# Nanobody mutations against a nucleotidyltransferase

Target nucleotidyltransferase: MTDDRMYLQDILDRFSRIEVYTKGGKTEFLQSSLIQDGVIRCFEVIGEAVKLLSPELRQTYSDIPWRRIAGFRDVLIHNYAGINLEEVWNVVEYNLPDLKSKIVQILSK

Starting nanobody (VHH): QLQLVESGGGLVQAGGSMRLSCAASRNLDILWEGWHRQAPGKQRELVAKILLDVPTYADSVKGRFTISRDNTKNTVYLQMNSLKVEDTAVYYCAALVSSSGKEYWGQGTQVTVSS

A model of the two together, with the target as the first chain:
Amino acid sequence: MTDDRMYLQDILDRFSRIEVYTKGGKTEFLQSSLIQDGVIRCFEVIGEAVKLLSPELRQTYSDIPWRRIAGFRDVLIHNYAGINLEEVWNVVEYNLPDLKSKIVQILSK
Amino acid sequence: QLQLVESGGGLVQAGGSMRLSCAASRNLDILWEGWHRQAPGKQRELVAKILLDVPTYADSVKGRFTISRDNTKNTVYLQMNSLKVEDTAVYYCAALVSSSGKEYWGQGTQVTVSS
């Protein structure tokens, strides 16, 4: 319970960092290994934090794809040198805003 | 090992609709699942993919095709509307298992759109 709030705050922090890193858009992200590395590291931290959340919290907020978020981190670890950067960008562009909003909602309770 | 079984292909008239299904044999840690297609003499191309519950589409099919997933049946669907002759191809279901990083592919199902 108390640990869950700390992990959720870590997740939220990392989503916010990704937003800052990617303000320059897709083209800049695809051209900059520094931005790429920073974003990927944030997703690794997010995935680890998700794995540490209590089963009860994950069941209560089952509209969040917790297992797939953790799985994304696993793929990044196994395929770092051959990462599909388009897929990373798609997560930033299409998934992150909704996921961040949901984390904010959990923390507001 | 993950087995992917496609169904629903066949012959359809231009302007018509068809739904493809892809059933997964196991409830594994699938990161993404999707559909690719290959027309004769052409390279295989992505049609639609679900990653982290968000669908993405090739430009050529946007607004006409819809990918969806039924987690209770471990099945992914491709609803194809307003079909064109250019959509004629073998359609392959594919999935990535996150724990291994391995991609699995179905055998493919033929979709033929007649004018």

The site is largely helical. In the starting complex, CDR1 meets target R67, R68, F72 and V75, CDR2 lies along target E87, V91, Y94 and N95, and CDR3 touches target G71 and V75. Numbering is sequential along each chain and follows no antibody scheme.

All structures and binding outcomes here are computed predictions, not measurements. Each mutant is compared with the parent, the best design up to that point.

## 1. S98T

As a result of S98T, predicted affinity drops. Binder S98, in CDR3, rests against target G71, whereas the mutant cannot be placed confidently on the target. Threonine's extra methyl may crowd this close approach to the helix, though there is no reliable pose to check.

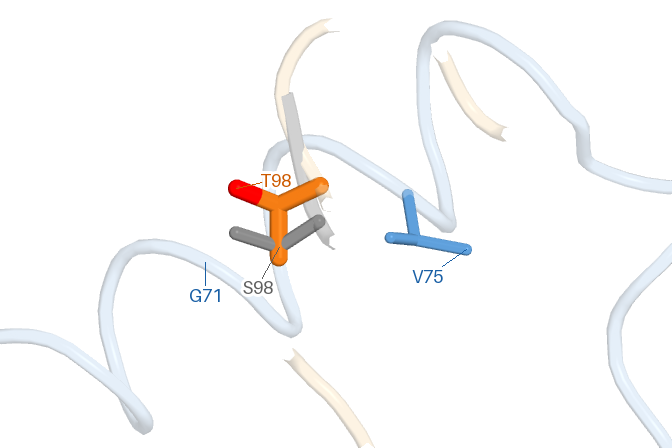
S98T beside target G71 and V75, with the old side chain gray, the new one orange and target residues blue. Each close-up shows one of several predicted models, with close polar atoms joined by dashes; the text counts only contacts that most of the models share.

## 2. S99E

Versus the parent, S99E is predicted to bind worse. Binder S99 in CDR3 has no consistent target partner, and with glutamate the binding pose becomes uncertain. The contacts do not explain the loss.

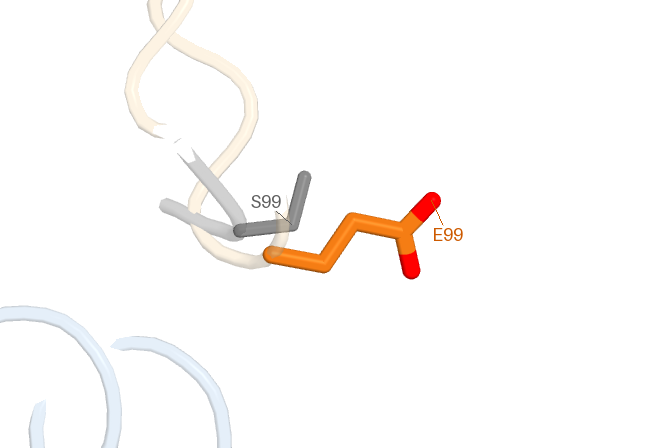
S99E, with no target residue near enough to be drawn.

## 3. D29Q/K49Y/S98V

Modelling D29Q/K49Y/S98V suggests poorer binding. In the parent, binder D29 and K49 form salt bridges with target R67 and E87 respectively, and binder S98 touches target G71. The mutant has no reliable pose. Removing the charges or branching position 98 could each be costly, but their effects cannot be separated.

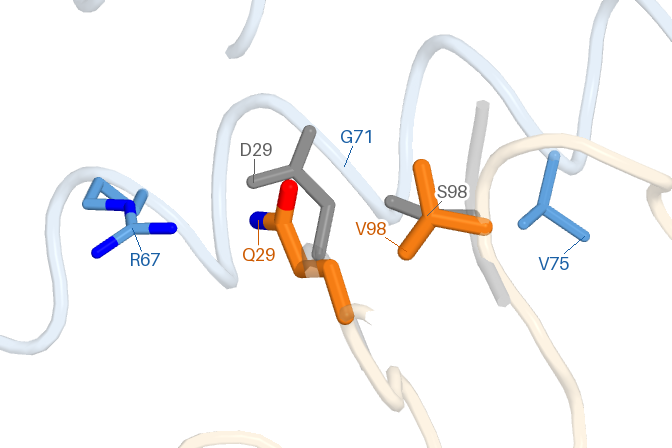
S98V and D29Q with target R67, G71 and V75.

## 4. V54A

Under V54A, predicted affinity goes up sharply. Valine at this CDR2 position lies against target Y94 and N95. Alanine touches target N90, V91 and Y94 and makes a backbone hydrogen bond to target N95. Binder L31, K49 and L52 also gain packing against target G71, E87 and I69 respectively. The smaller side chain probably lets the loop settle closer to the helices. This mutant becomes the parent.

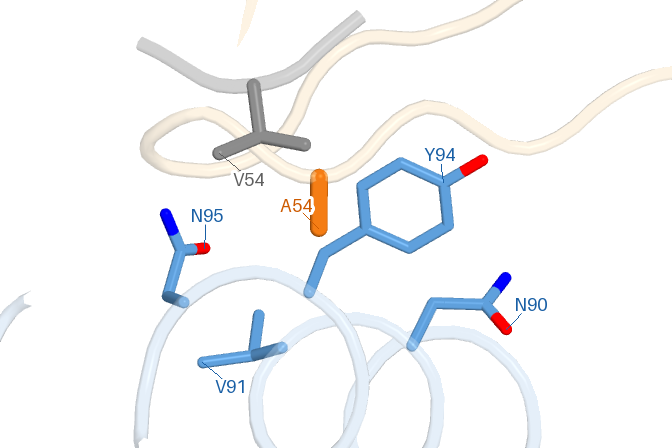
V54A with target N90, V91, Y94 and N95.

## 5. G101A

G101A leaves predicted binding about as it is. Binder G101 in CDR3 only grazes target Y80, and alanine finds no consistent partner, so little seems to be at stake. The parent keeps glycine.

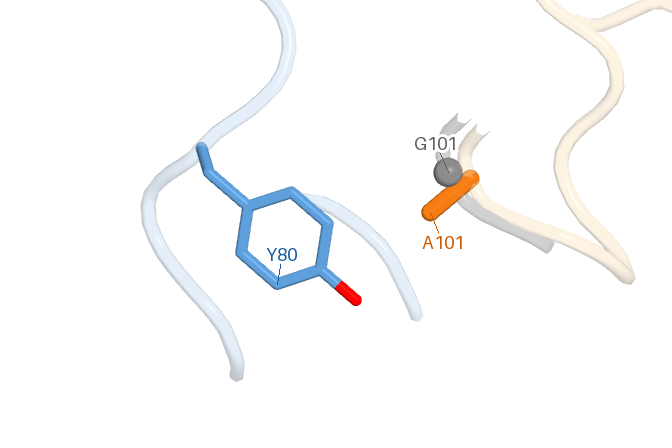
G101A near target Y80.

## 6. L52I/S100D/G101A

In mutant L52I/S100D/G101A, predicted binding is enhanced. Binder I52 in CDR2 retains leucine's contacts with target R68, I69, F72 and V91 and also reaches target P65. Binder D100 and A101 make no lasting contact. The gain comes despite losing binder D29's salt bridge with target R67 and binder I30's backbone hydrogen bond to target R68.

Isoleucine may fit this mostly nonpolar patch better, but it is not tested alone and cannot take the credit. All three mutations are carried forward.

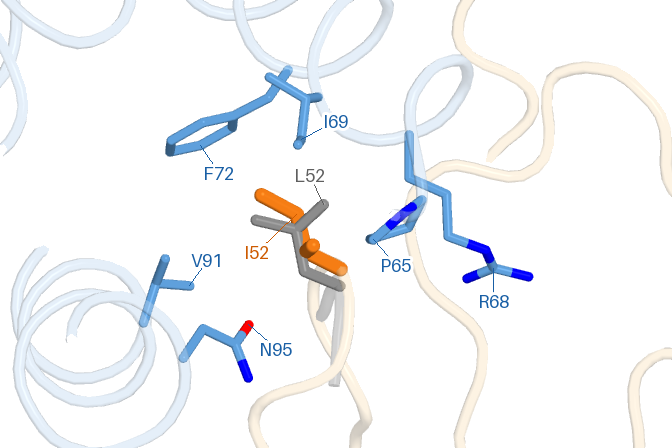
L52I among target P65, R68, I69, F72, V91 and N95.

## 7. E33L

With E33L, some predicted affinity is lost. Binder E33 in CDR1 forms a salt bridge with target R68, while leucine has no steady partner. The surroundings rearrange: target R68 gains a salt bridge with binder D53 and a hydrogen bond with binder N71, but loses its backbone hydrogen bond with binder L31. Binder I52 also leaves target P65. The cost may lie in this rearrangement as much as in the missing charge.

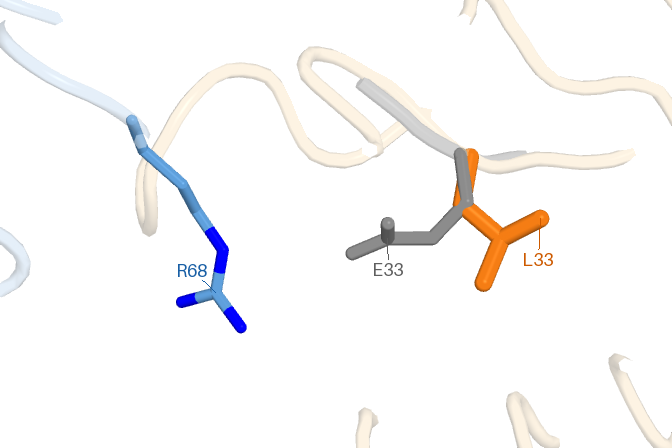
E33L beside target R68.

## 8. L51F

Compared with the parent, L51F is expected to bind far worse. Both side chains at this CDR2 position contact target F72, E87 and V91. Nearby, however, binder D53 loses its backbone hydrogen bond to target N95, binder A54 leaves target N90, and the backbone bonds to target R68 change partners. The ring is plausibly too bulky for the space and displaces the loop.

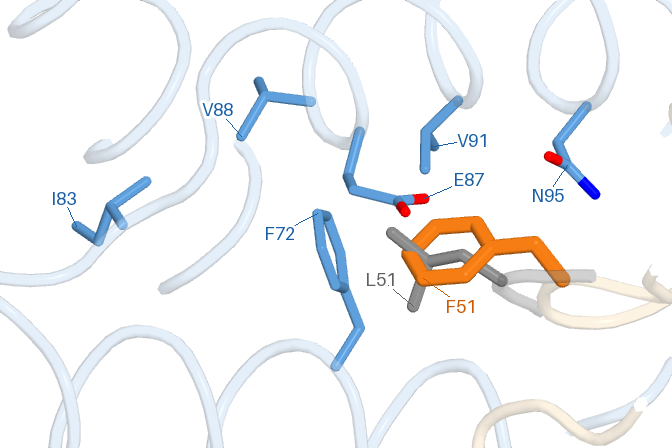
L51F with target F72, E87, V91 and neighbouring residues.

## 9. I30V

Modelling I30V points to poorer binding. Binder I30 in CDR1 only brushes target R68, and valine gains a backbone hydrogen bond to it. In exchange, binder L31 loses its own such bond, and binder L28 and I52 come away from target R67 and P65 respectively. Those indirect losses may outweigh the new bond.

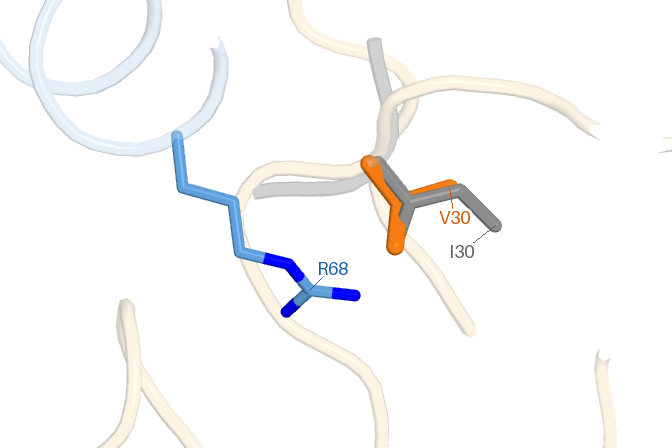
I30V beside target R68.

## 10. T56I

Under T56I, computed affinity goes up. Binder T56 in CDR2 touches target E87 and hydrogen-bonds to target N90, whereas isoleucine lies against target N90 and Y94. A larger nonpolar side chain beside the tyrosine ring may more than repay the lost hydrogen bond.

Among other shifts, binder D29 regains its salt bridge with target R67, and the backbone bond to target R68 passes from binder L31 to I30. T56I joins the parent.

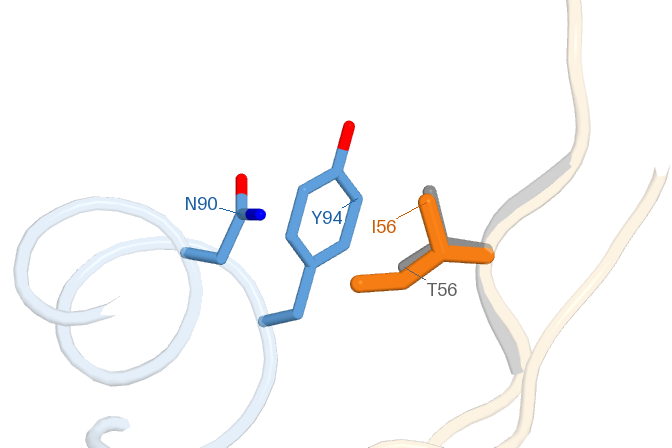
T56I with target N90 and Y94, the old binder superimposed on the new pose.

## 11. I30T

I30T leaves modelled binding essentially unchanged. Threonine keeps binder I30's backbone hydrogen bond to target R68 and adds a side-chain bond to the same residue. Such a bond may merely replace one to water, giving little net benefit. The parent keeps isoleucine.

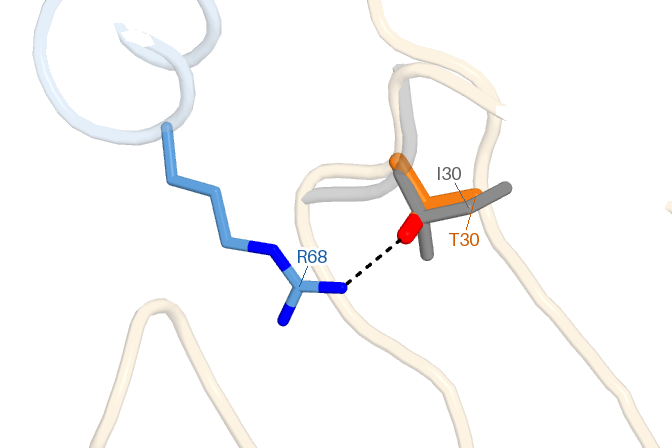
I30T beside target R68.

## 12. W32K

In mutant W32K, predicted binding is greatly diminished. Binder W32 in CDR1 hardly touches target E87, and lysine forms a salt bridge with it. Despite some new packing elsewhere, binder D29 loses its salt bridge with target R67, and binder L51 and L96 leave target E87 and V75 respectively. The tryptophan may support the shape of the binding loops, a role that a charge pair would not replace.

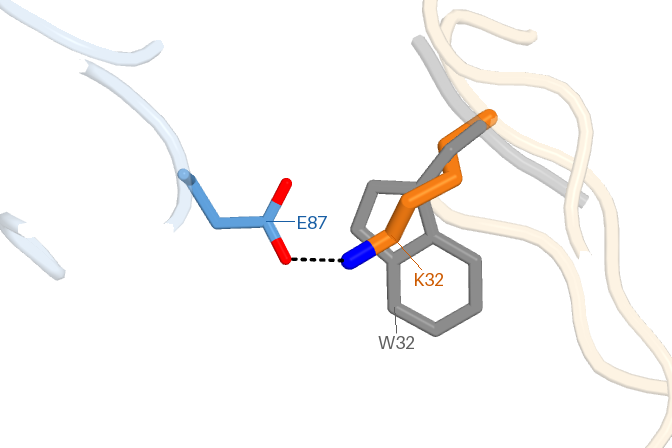
W32K beside target E87.

## 13. D53A

As a result of D53A, much predicted affinity is lost. Binder D53 in CDR2 touches target P65 and hydrogen-bonds to target N95, although it sits near the like charge of target D98. Alanine contacts target N95 and L99, with a backbone bond to N95. Its neighbour, binder I52, loses packing against target N95 and its backbone bond to target R68. Aspartate's hydrogen bond seems to position the loop, and to matter more than any repulsion.

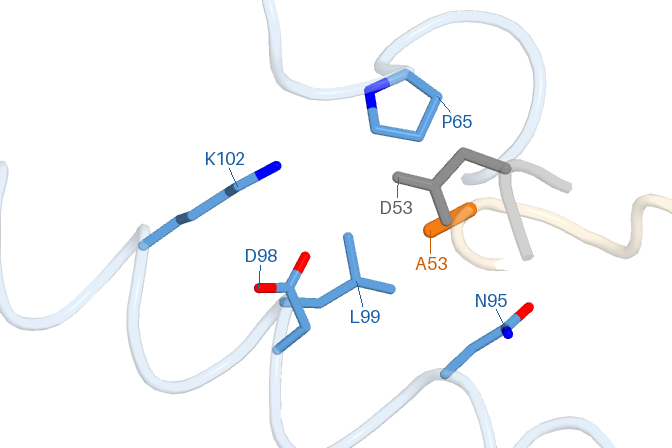
D53A with target P65, N95, D98, L99 and K102.

## 14. E33V

Versus the parent, E33V is predicted to bind about equally well. Valine gives up the salt bridge with target R68 without finding a new partner, and binder I52 loses its backbone bond to that arginine. The salt bridge therefore looks dispensable here, and the E33L penalty may reflect leucine's shape or the different parent. The parent keeps glutamate.

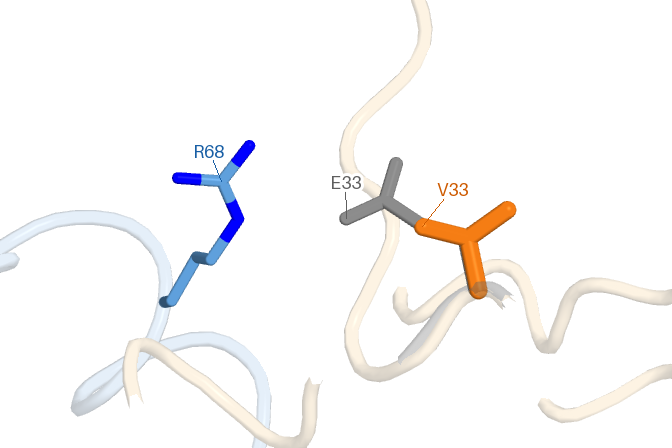
E33V beside target R68.

## 15. L31W

Modelling L31W suggests much poorer binding. Binder L31 in CDR1 sits against target F72 and V75. Tryptophan keeps these, reaches target G71, E87 and V91, and hydrogen-bonds to the backbone of target R68, while binder A101 loses target V75. The contacts alone do not explain so large a drop, though the bulky ring may strain the fit between the helices.

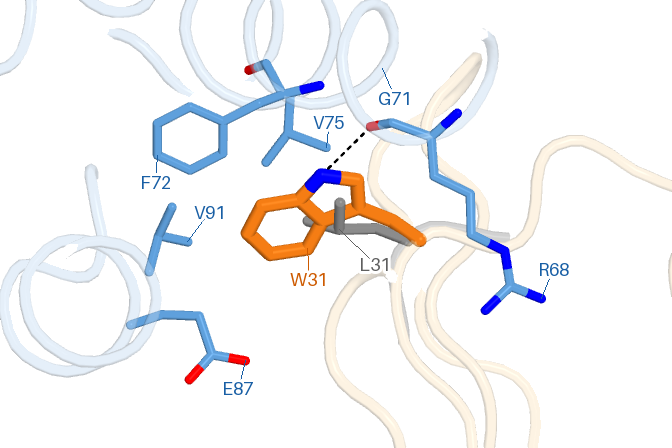
L31W among target R68, G71, F72, V75, E87 and V91.

## 16. A54G

Under A54G, predicted affinity goes down steeply. Binder A54 rests on target Y94, whereas glycine only skims target N95. Binder L31 and W32 gain contacts, but binder L51 loses its packing against target E87 and V91 and its backbone bond to target N95. Taken with V54A, this suggests that a methyl group is the best fit tried: valine takes too much room, while glycine removes packing and may loosen the loop.

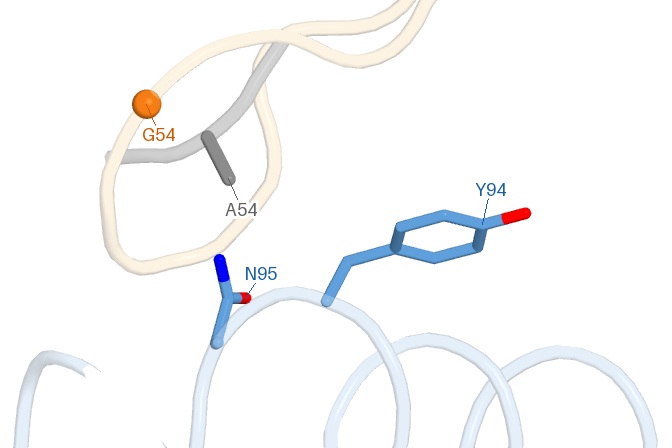
A54G with target Y94 and N95.

## The final design and what the target favors

The best design carries L52I/V54A/T56I/S100D/G101A. It is predicted to bind far better than the starting nanobody, with a confidently modelled interface.

Final sequence: QLQLVESGGGLVQAGGSMRLSCAASRNLDILWEGWHRQAPGKQRELVAKILIDAPIYADSVKGRFTISRDNTKNTVYLQMNSLKVEDTAVYYCAALVSSDAKEYWGQGTQVTVSS

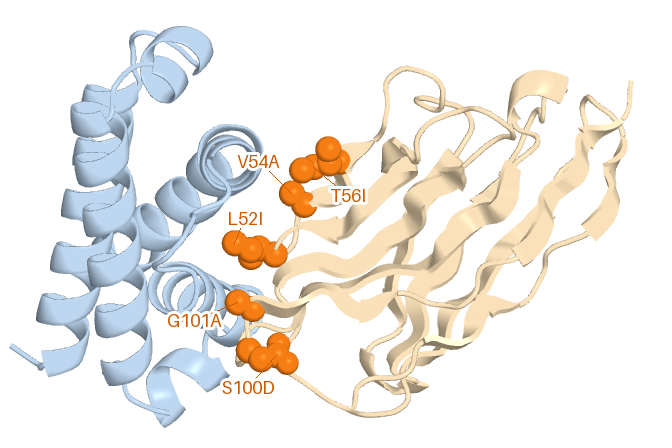
The whole final complex, with the target pale blue, the binder pale orange and side chains that differ from the start as orange spheres.

The predictions favor a CDR2 that fits closely along target E87 to N95. On the binder, that means leucine at 51, a hydrogen-bonding aspartate at 53, alanine at 54 and a nonpolar isoleucine at 56 beside target Y94. An aliphatic residue suits position 52, though isoleucine's advantage is seen only alongside S100D/G101A.

In CDR1, they favor a medium-sized hydrophobic residue at binder 31 against target F72 and V75, and tryptophan at binder 32. Binder position 30 accepts isoleucine or threonine, and 33 accepts glutamate or valine. Binder D29 and K49 pair with target R67 and E87, but neither is tested alone. In the final model, CDR3 covers target G71, V75 and H78, with small serine preferred at binder 98.

The predictions argue most strongly against aromatic bulk at binder 31 or 51, lysine at 32, alanine at 53 and glycine at 54, and less strongly against I30V, E33L, S98T and S99E. Overall, they favor side chains sized to keep the loops seated over those that simply add a contact or a charge pair.